Scientist: How can a small helical binder cover a surface where leucines, phenylalanines and alanines lie among charged side chains? The target is a transcriptional regulator from Xanthomonadaceae, possibly a single domain of it.

Target: MTVRDLSVIKGLDPKTIEEALVVLRRESDRGAILVAIAILDSVFAGRLEQLLSHGNSDARSRLLTRSFNSFASKVDVAYCIGMIPKLLYQDIRLLNKLRNQCAHEWGDFRVTQQIVDAYIEPMGMKHALDAANEVNPILFPPGCPPRQILISTLAALITFANLFKPLPRAAVTESTGVDG

Starting binder: MKMFKILMKNEKLKKRGIEIFEEHNGDDSSEDEKESRKEAADELAALIQELMELEEEEEEEEQ

Predicted starting complex, target first:
């Protein structure tokens, strides 16, 4: 049995991320949320596929398409095995709740300040953007539309989630005095 | 959002972002978690602030 070094697990190509950020700016509010989820799903599916390198491709494919087929399950598993930091995991769960909100609305979904307050404002990434904006208020000028808040926060989530290198849990959690 | 393109091309800032997340990858529910999340947000804010300054510099050079 081969122990895989998690630190070599790679995210999506930077050019793919840049293209995704362009797409976000062009989408409807609903479309931007769905695109963000699709990109994050690809990031975590790719990481899980790299981790699950042992065995044949059929067994790995069945696991990823049947056992870990939902975005939520991929994110939960990735967090539990140290492939997502806590701050981003919590923010991505909020994003997934927002996606579910979008899915239950018929017609033209528009992000409102109420939606920003409920789903975006609690995000750790949003707090970071706000703190940076207090020093230099270019990112969120007074009266900033909720759509601009949404798009900027999604861009940050995608960029930082793809940037993160998974931590090797055995190496990071070295225990003193463990017999083993 | 030019600052995220700048981040993806800057190895020093990418490394800083990774370190922030590594430093604050703590337990799930405690007062220490609330403080650690705030510290992570503050450190990310400093990184984002630097990216915003670099974005402004690029915009001035294009003019």
């Amino acid at each position: 049995m081969t122990v895989r070094d998690l630190s070599v697990i790679k995210g999506l190509d930077p050019k793919t991320i840049e293209e995704a950020l362009v797409v976000l700016r062009r989408e409807s509010d609903r479309g931007a949320i769905l695109v963000a989820i699709a990109i994050l799903d690809s990031v975590f599916a790719g990481r899980l596929e790299q981790l699950l390198s042992h065995g044949n491709s059929d067994a790995r494919s069945r696991l990823l398409t049947r056992s870990f087929n939902s975005f939520a399950s991929k994110v939960d598993v990735a967090y539990c095995i140290g492939m997502i930091p806590k701050l981003l995991y919590q923010d991505i769960r909020l994003l997934n709740k927002l996606r579910n909100q979008c899915a239950h609305e018929w017609g033209d979904f528009r992000v409102t300040q109420q939606i920003v307050d409920a789903y975006i404002e609690p995000m750790g990434m949003k707090h970071a953007l706000d703190a940076a904006n207090e020093v230099n208020p270019i990112l969120f000028p007074p009266g900033c539309p909720p759509r601009q808040i949404l798009i900027s926060t999604l861009a940050a989530l995608i960029t930082f989630a793809n940037l993160f290198k998974p931590l090797p849990r055995a190496a990071v959690t070295e225990s003193t005095g463990v017999d083993g | 959002m030019k600052m995220f393109k700048i981040l993806m091309k800057n190895e020093k800032l990418k490394k800083r972002g990774i370190e922030i997340f590594e430093e604050h990858n703590g337990d799930d529910s405690s007062e220490d978690e609330k403080e650690s999340r705030k510290e992570a947000a503050d450190e990310l804010a400093a990184l984002i602030q630097e990216l915003m300054e670099l974005e402004e510099e690029e915009e001035e050079e294009e003019q």

Colleague: It has to bury nonpolar surface while leaving charges with partners or water. Every structure and binding outcome here is a computed prediction, not an experimental measurement. Each trial modifies the incumbent, the best design so far, and is compared with it.

Scientist: What comes of Gly26→Val in the binder's loop and Ala45→Gly in helix 3?

Colleague: Computed binding goes up, and both substitutions stay. Binder position 26 has no steady contact either way. Ala45 rests against target Ala128 and Ala131, whereas glycine only grazes these and Ala132. Elsewhere, binder Arg37 gains a salt bridge to target Asp91. Removing a methyl may let the helix settle differently, though neither substitution is tested alone.

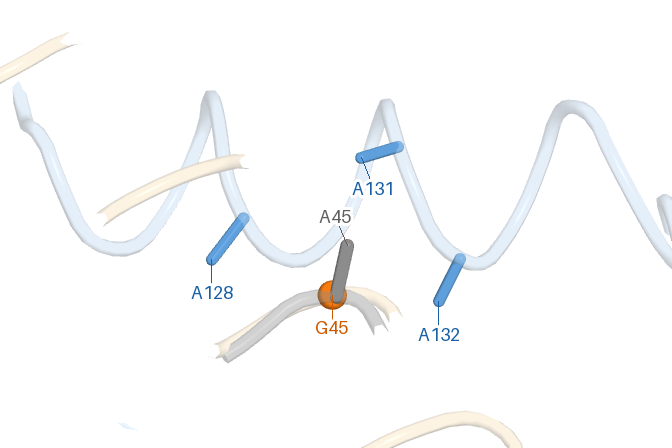
Ala45→Gly beside target Ala128, Ala131 and Ala132, with the old residue gray, the new one orange and the target's blue. Dashes in these pictures mark polar contacts in a single prediction; only those that persist from model to model count as bonds in the text.

Scientist: And Met1→Trp at the N-terminus, with Gln49→Pro in helix 3?

Colleague: Computed binding goes down sharply, so the incumbent stands. Met1 lies against target Leu21 and Arg25, and Gln49 against target Ala132 and Val135, but the variant cannot be placed reliably. Proline lacks the backbone NH a helix needs and plausibly disrupts helix 3; tryptophan's bulk may contribute.

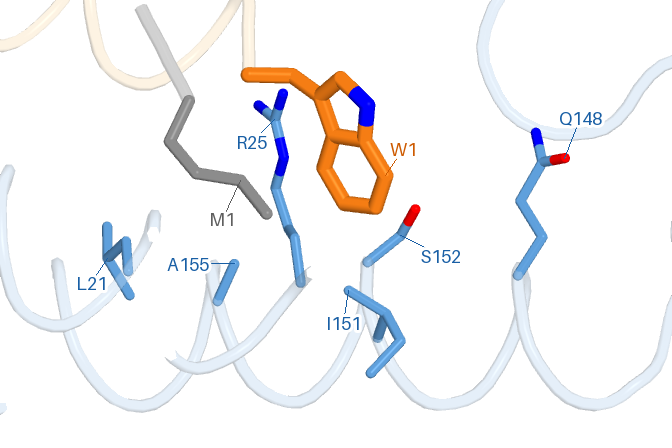
Met1→Trp with target Leu21, Arg25, Ile151 and Ala155.

Scientist: What about Phe21→Leu in helix 2, Asp28→Glu in the loop and Arg37→Asn in helix 3?

Colleague: Together they send computed binding up, making a new incumbent. Leucine covers the same target residues as the ring: Pro85, Leu88, Phe160 and Phe164. Glu28 loses the aspartate's salt bridge to target Lys86. Asn37 gives up target Asp91 and Pro122, keeps a hydrogen bond to Gln90 and meets Leu87. A better fit of smaller side chains may outweigh the lost charge pairs.

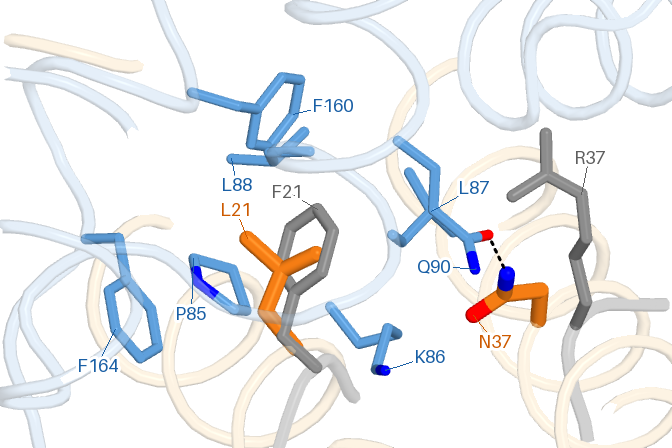
Phe21→Leu and Arg37→Asn among target Pro85, Leu87, Leu88, Gln90, Phe160 and Phe164.

Scientist: How does the binder fare with Met1→Leu, Glu19→Gln in helix 2 and Val26→Ala?

Colleague: Computed binding goes down a long way, and none is kept. Residue 1 moves from target Ile151 and Ala155 to Leu21 and Arg25, while residue 19 lets go of target Leu167. Ala26 makes a backbone hydrogen bond to target Lys86, which valine only brushes. These modest shifts don't clearly explain so large a drop.

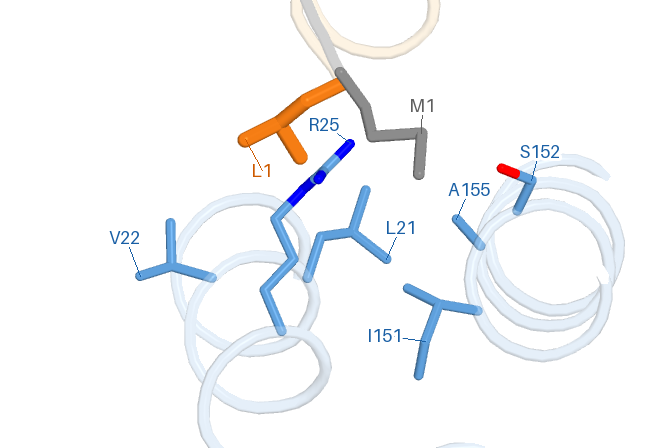
Met1→Leu near target Leu21, Arg25, Ile151 and Ala155.

Scientist: Suppose Met1→Leu comes with Leu21→Gln and, in the loop, Asp27→Asn?

Colleague: That takes computed binding far down, leaving the incumbent in place. No dependable bound arrangement emerges. Glutamine puts a polar amide where binder Leu21 meets a hydrophobic cluster, and Asn27 lacks the charge that pairs Asp27 with target Lys86. Either could be costly, as could Leu1.

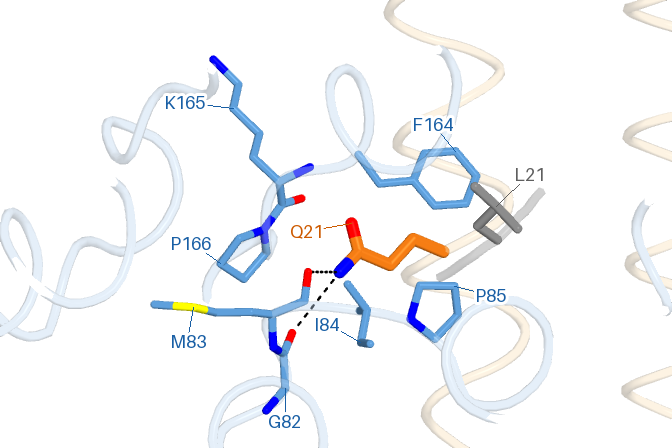
Leu21→Gln with target Pro85, Phe164, Lys165 and Pro166.

Scientist: What happens with Asn37→Met and Gly45→Gln, both in helix 3?

Colleague: Computed binding goes down steeply, and the pair is dropped. The variant's position on the target is uncertain. Methionine cannot reproduce Asn37's hydrogen bond to target Gln90. Gly45 skims target Ala128, Ala131 and Ala132, so a glutamine there probably lacks room.

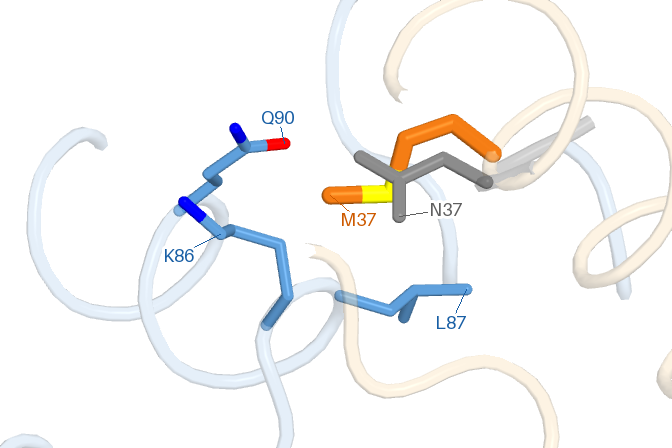
Asn37→Met laid onto the earlier design's pose, beside target Lys86, Leu87 and Gln90.

Scientist: And Leu44→Phe with Leu47→Met, along the same helix?

Colleague: The incumbent stays, because computed binding goes down heavily. Both leucines press on target Phe160, and their replacements yield no trustworthy complex. Since the new residues are also hydrophobic, shape seems to matter: a rigid ring may crowd the site, or flexible methionine may fill it poorly.

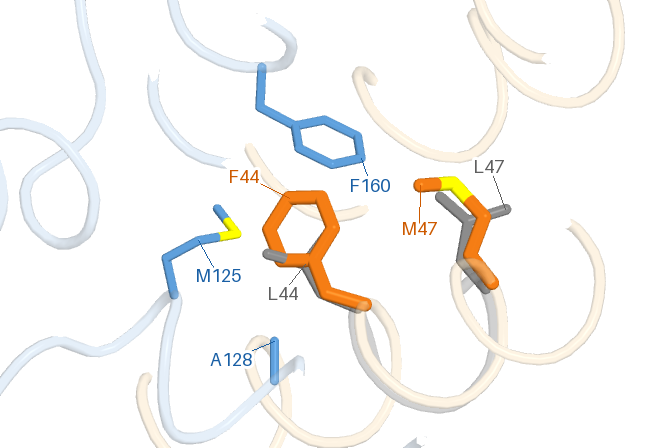
Leu44→Phe and Leu47→Met near target Met125, Ala128 and Phe160.

Scientist: What do Glu19→Asp, Leu21→Val and Asp27→Gln do?

Colleague: They bring computed binding down by a wide margin and are discarded. Val21 still reaches target Pro85 and Phe164, but no longer Leu88 or Phe160. Asp19 loses target Leu167, and Gln27 trades the salt bridge with target Lys86 for a glancing touch on Arg169. Shorter reach from helix 2 is a plausible cause, inseparable here from the lost charge.

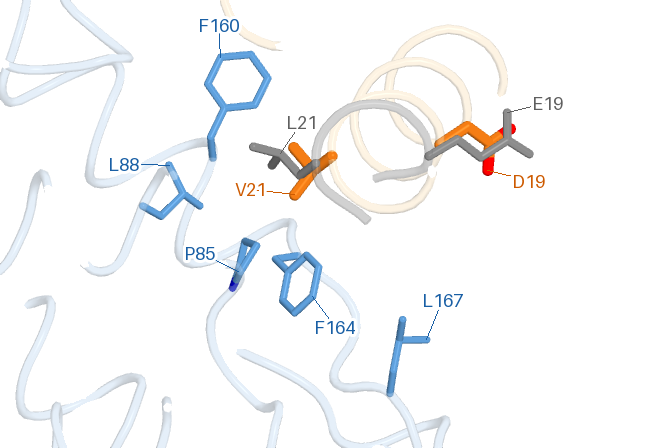
Leu21→Val and Glu19→Asp with target Pro85, Leu88, Phe160, Phe164 and Leu167.

Scientist: How about Lys14→Gln in helix 2 and Asp42→Gln in helix 3?

Colleague: Computed binding goes up, and this becomes the incumbent. Gln14 leans on target Leu163 just as lysine does. Residue 42 exchanges a hydrogen bond to target His127 for faint contact with Ala131. In helix 1, Lys5 gains a salt bridge to target Glu18, which binder Met8 now touches too. The benefit may therefore be indirect, since the local contacts don't explain it.

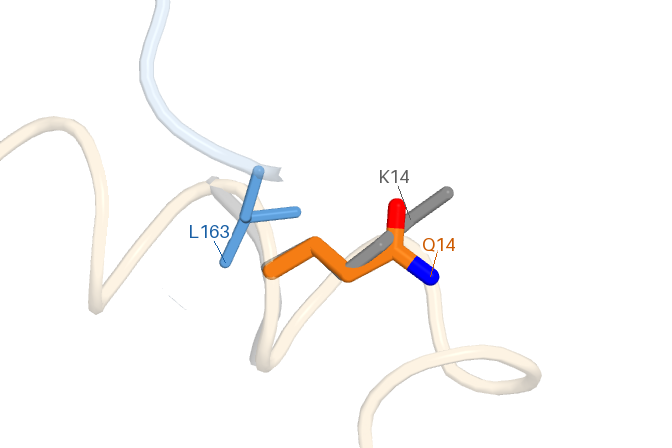
Lys14→Gln beside target Leu163.

Scientist: In helix 1, what follows from Lys5→Glu and Met8→Ala?

Colleague: Computed binding goes down, so neither carries forward. Glu5 replaces the salt bridge to target Glu18 with a like charge nearby. Ala8 keeps target Pro14 and Ile17 and adds Leu12, but loses Glu18. Binder Leu21 also slips off target Phe160. Repulsion and reduced nonpolar bulk could both contribute.

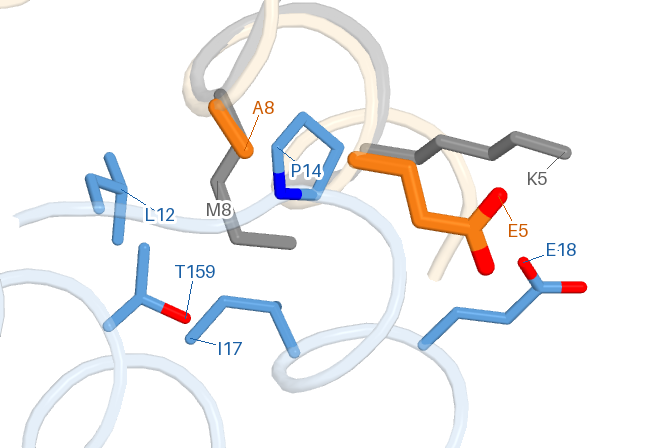
Met8→Ala and Lys5→Glu with target Leu12, Pro14, Ile17 and Glu18.

Scientist: And Lys5→Phe with Asn37→Gln?

Colleague: Computed binding is about level, and the incumbent is retained. Phe5 forfeits the salt bridge but lies against target Glu18 and Leu21, while binder Phe4 loses that leucine. Gln37 only brushes target Lys86, Leu87 and Gln90, without asparagine's hydrogen bond. New packing may offset the polar losses, or those bonds may be worth little.

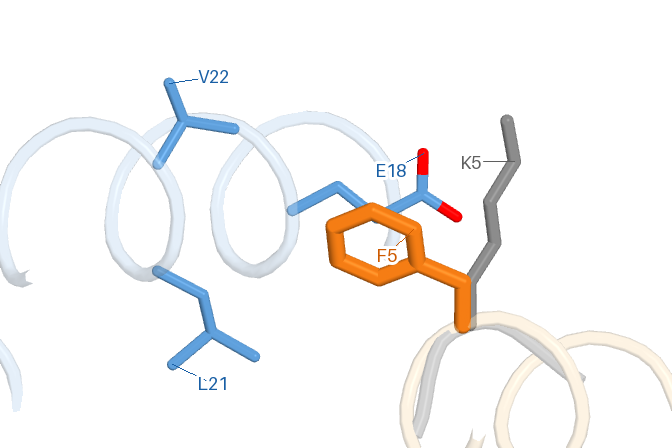
Lys5→Phe near target Glu18, Leu21 and Val22.

Scientist: What is the result of Leu7→Pro in helix 1 with Gly45→Tyr?

Colleague: Computed binding goes down drastically, and both are set aside. The binder finds no convincing placement. Proline removes a leucine that contacts target Phe160 and may break the helix. Tyrosine probably collides with the target alanines facing position 45, consistent with the glutamine trial, though neither trial isolates that position.

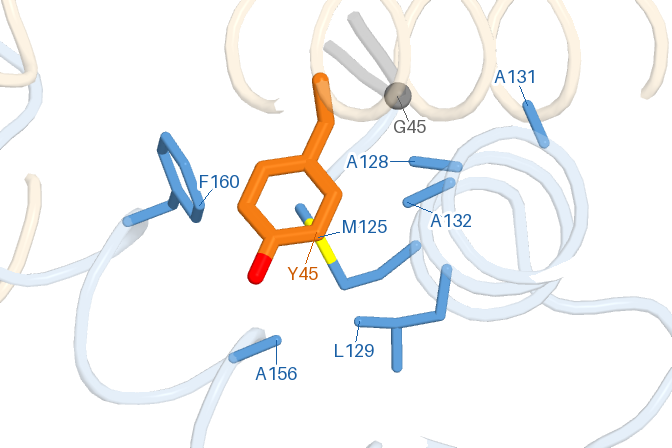
Gly45→Tyr laid onto the earlier design's pose, among target Ala128, Ala131, Ala132 and Phe160.

Scientist: Where do Met1→Asp and Lys5→His lead?

Colleague: Computed binding goes down, and the incumbent holds. Asp1 forms a salt bridge with target Arg25, which methionine hardly reaches. His5 hydrogen-bonds to target Glu18 in place of lysine's salt bridge, and binder Met3 loses target Leu139. A charge pair at a chain end competes with water and may be too weak to repay the other changes.

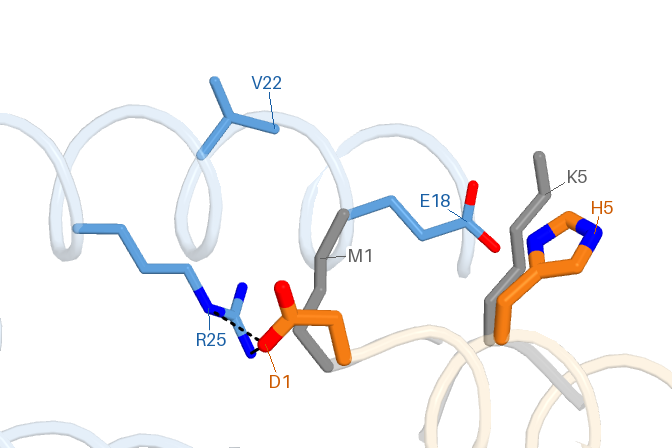
Met1→Asp and Lys5→His with target Glu18, Val22 and Arg25.

Scientist: What about Glu33→Ala and Gln49→Leu in helix 3?

Colleague: With these, computed binding goes up, and both join the incumbent. Ala33 gives up glutamate's salt bridge to target Lys86 and hydrogen bond to Gln90, but stays against Lys86 with a backbone hydrogen bond. Binder Glu28 now contacts both of those residues. Leu49 loses target Ala132 and keeps Val135, a nonpolar partner that should suit leucine better than glutamine. Either substitution could supply the gain.

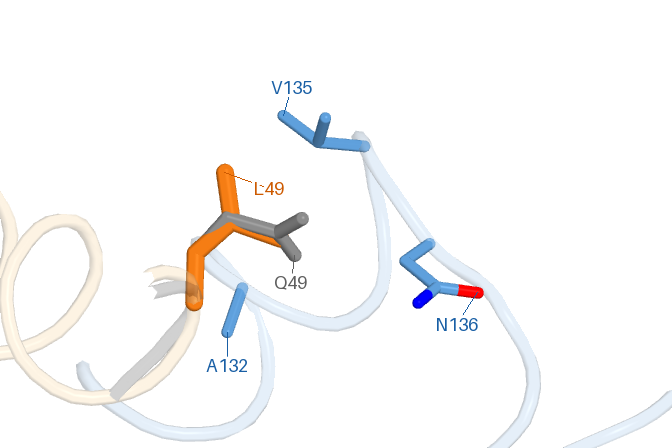
Gln49→Leu beside target Ala132, Val135 and Asn136.

Scientist: How do Leu7→Met and, in helix 3, Ser36→Thr compare?

Colleague: They move computed binding down and are not adopted. Residue 7 still meets target Phe160, and residue 36 still hydrogen-bonds to target Lys86. Binder Glu28 loses its bond to target Gln90, while Met3 regains target Leu139. The contacts offer no clear explanation.

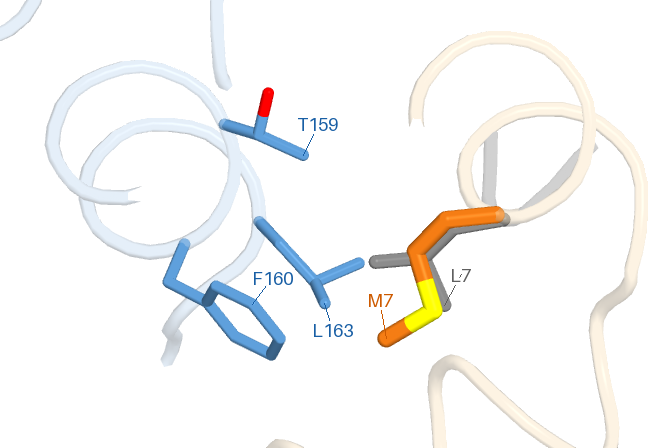
Leu7→Met near target Thr159, Phe160 and Leu163.

Scientist: And Leu47→Lys with Leu49→Ile?

Colleague: Computed binding goes down greatly, so the incumbent is unchanged. The leucines sit on target Phe160 and Val135 respectively, while the variant has no reliable docking. Burying lysine's charge against phenylalanine is the likelier problem, although beta-branched isoleucine also suits a helix less well.

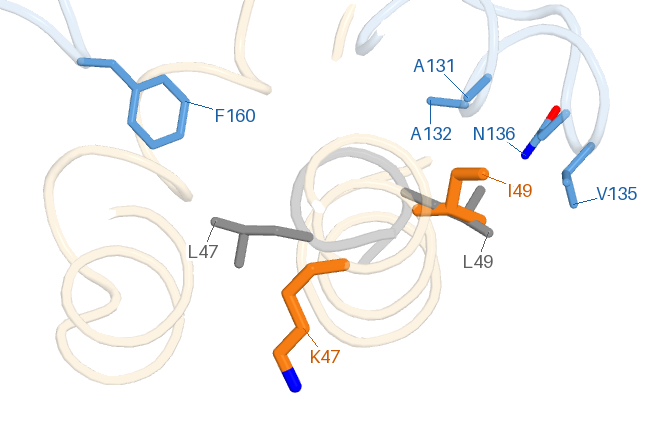
Leu49→Ile and Leu47→Lys with target Ala132, Val135 and Phe160.

Scientist: Which design is best overall?

Colleague: The one carrying Lys14→Gln, Phe21→Leu, Gly26→Val, Asp28→Glu, Glu33→Ala, Arg37→Asn, Asp42→Gln, Ala45→Gly and Gln49→Leu. Its computed binding is far above the starting binder's, and its interface is predicted with confidence.

Final binder: MKMFKILMKNEKLQKRGIEILEEHNVDESSEDAKESNKEAAQELGALILELMELEEEEEEEEQ

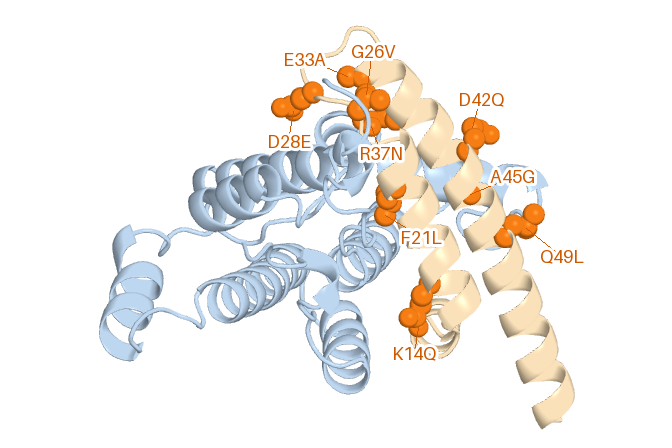
The whole final complex, with the target pale blue, the binder pale orange and side chains that differ from the start as orange spheres.

Scientist: So what does this target want from a binder?

Colleague: The predictions favor leucines at binder positions 7, 21, 44 and 47 around target Phe160, with position 21 long enough to reach target Leu88 too. Nonpolar contacts extend outward: binder Phe4 on target Ala155, Ala156 and Thr159, Met8 on target Pro14 and Ile17, and Ile18 on target Leu163. Along helix 3, they favor tiny Gly45 facing the target's alanines, Ile48 against target Leu129 and Leu49 against target Val135.

At the polar edge, binder Asn25, Glu28, Ser36 and Asn37 offer hydrogen bonds around target Lys86 and Gln90, and Glu28 pairs with target Arg93. Adding a salt bridge does not reliably raise computed binding.

The predictions argue against prolines in the contacting helices, bulk at binder position 45, polar or charged groups in the hydrophobic center and an acid facing target Glu18. Even conservative replacements of the central leucines accompany losses. Because every trial combines substitutions, each single-position preference remains an inference.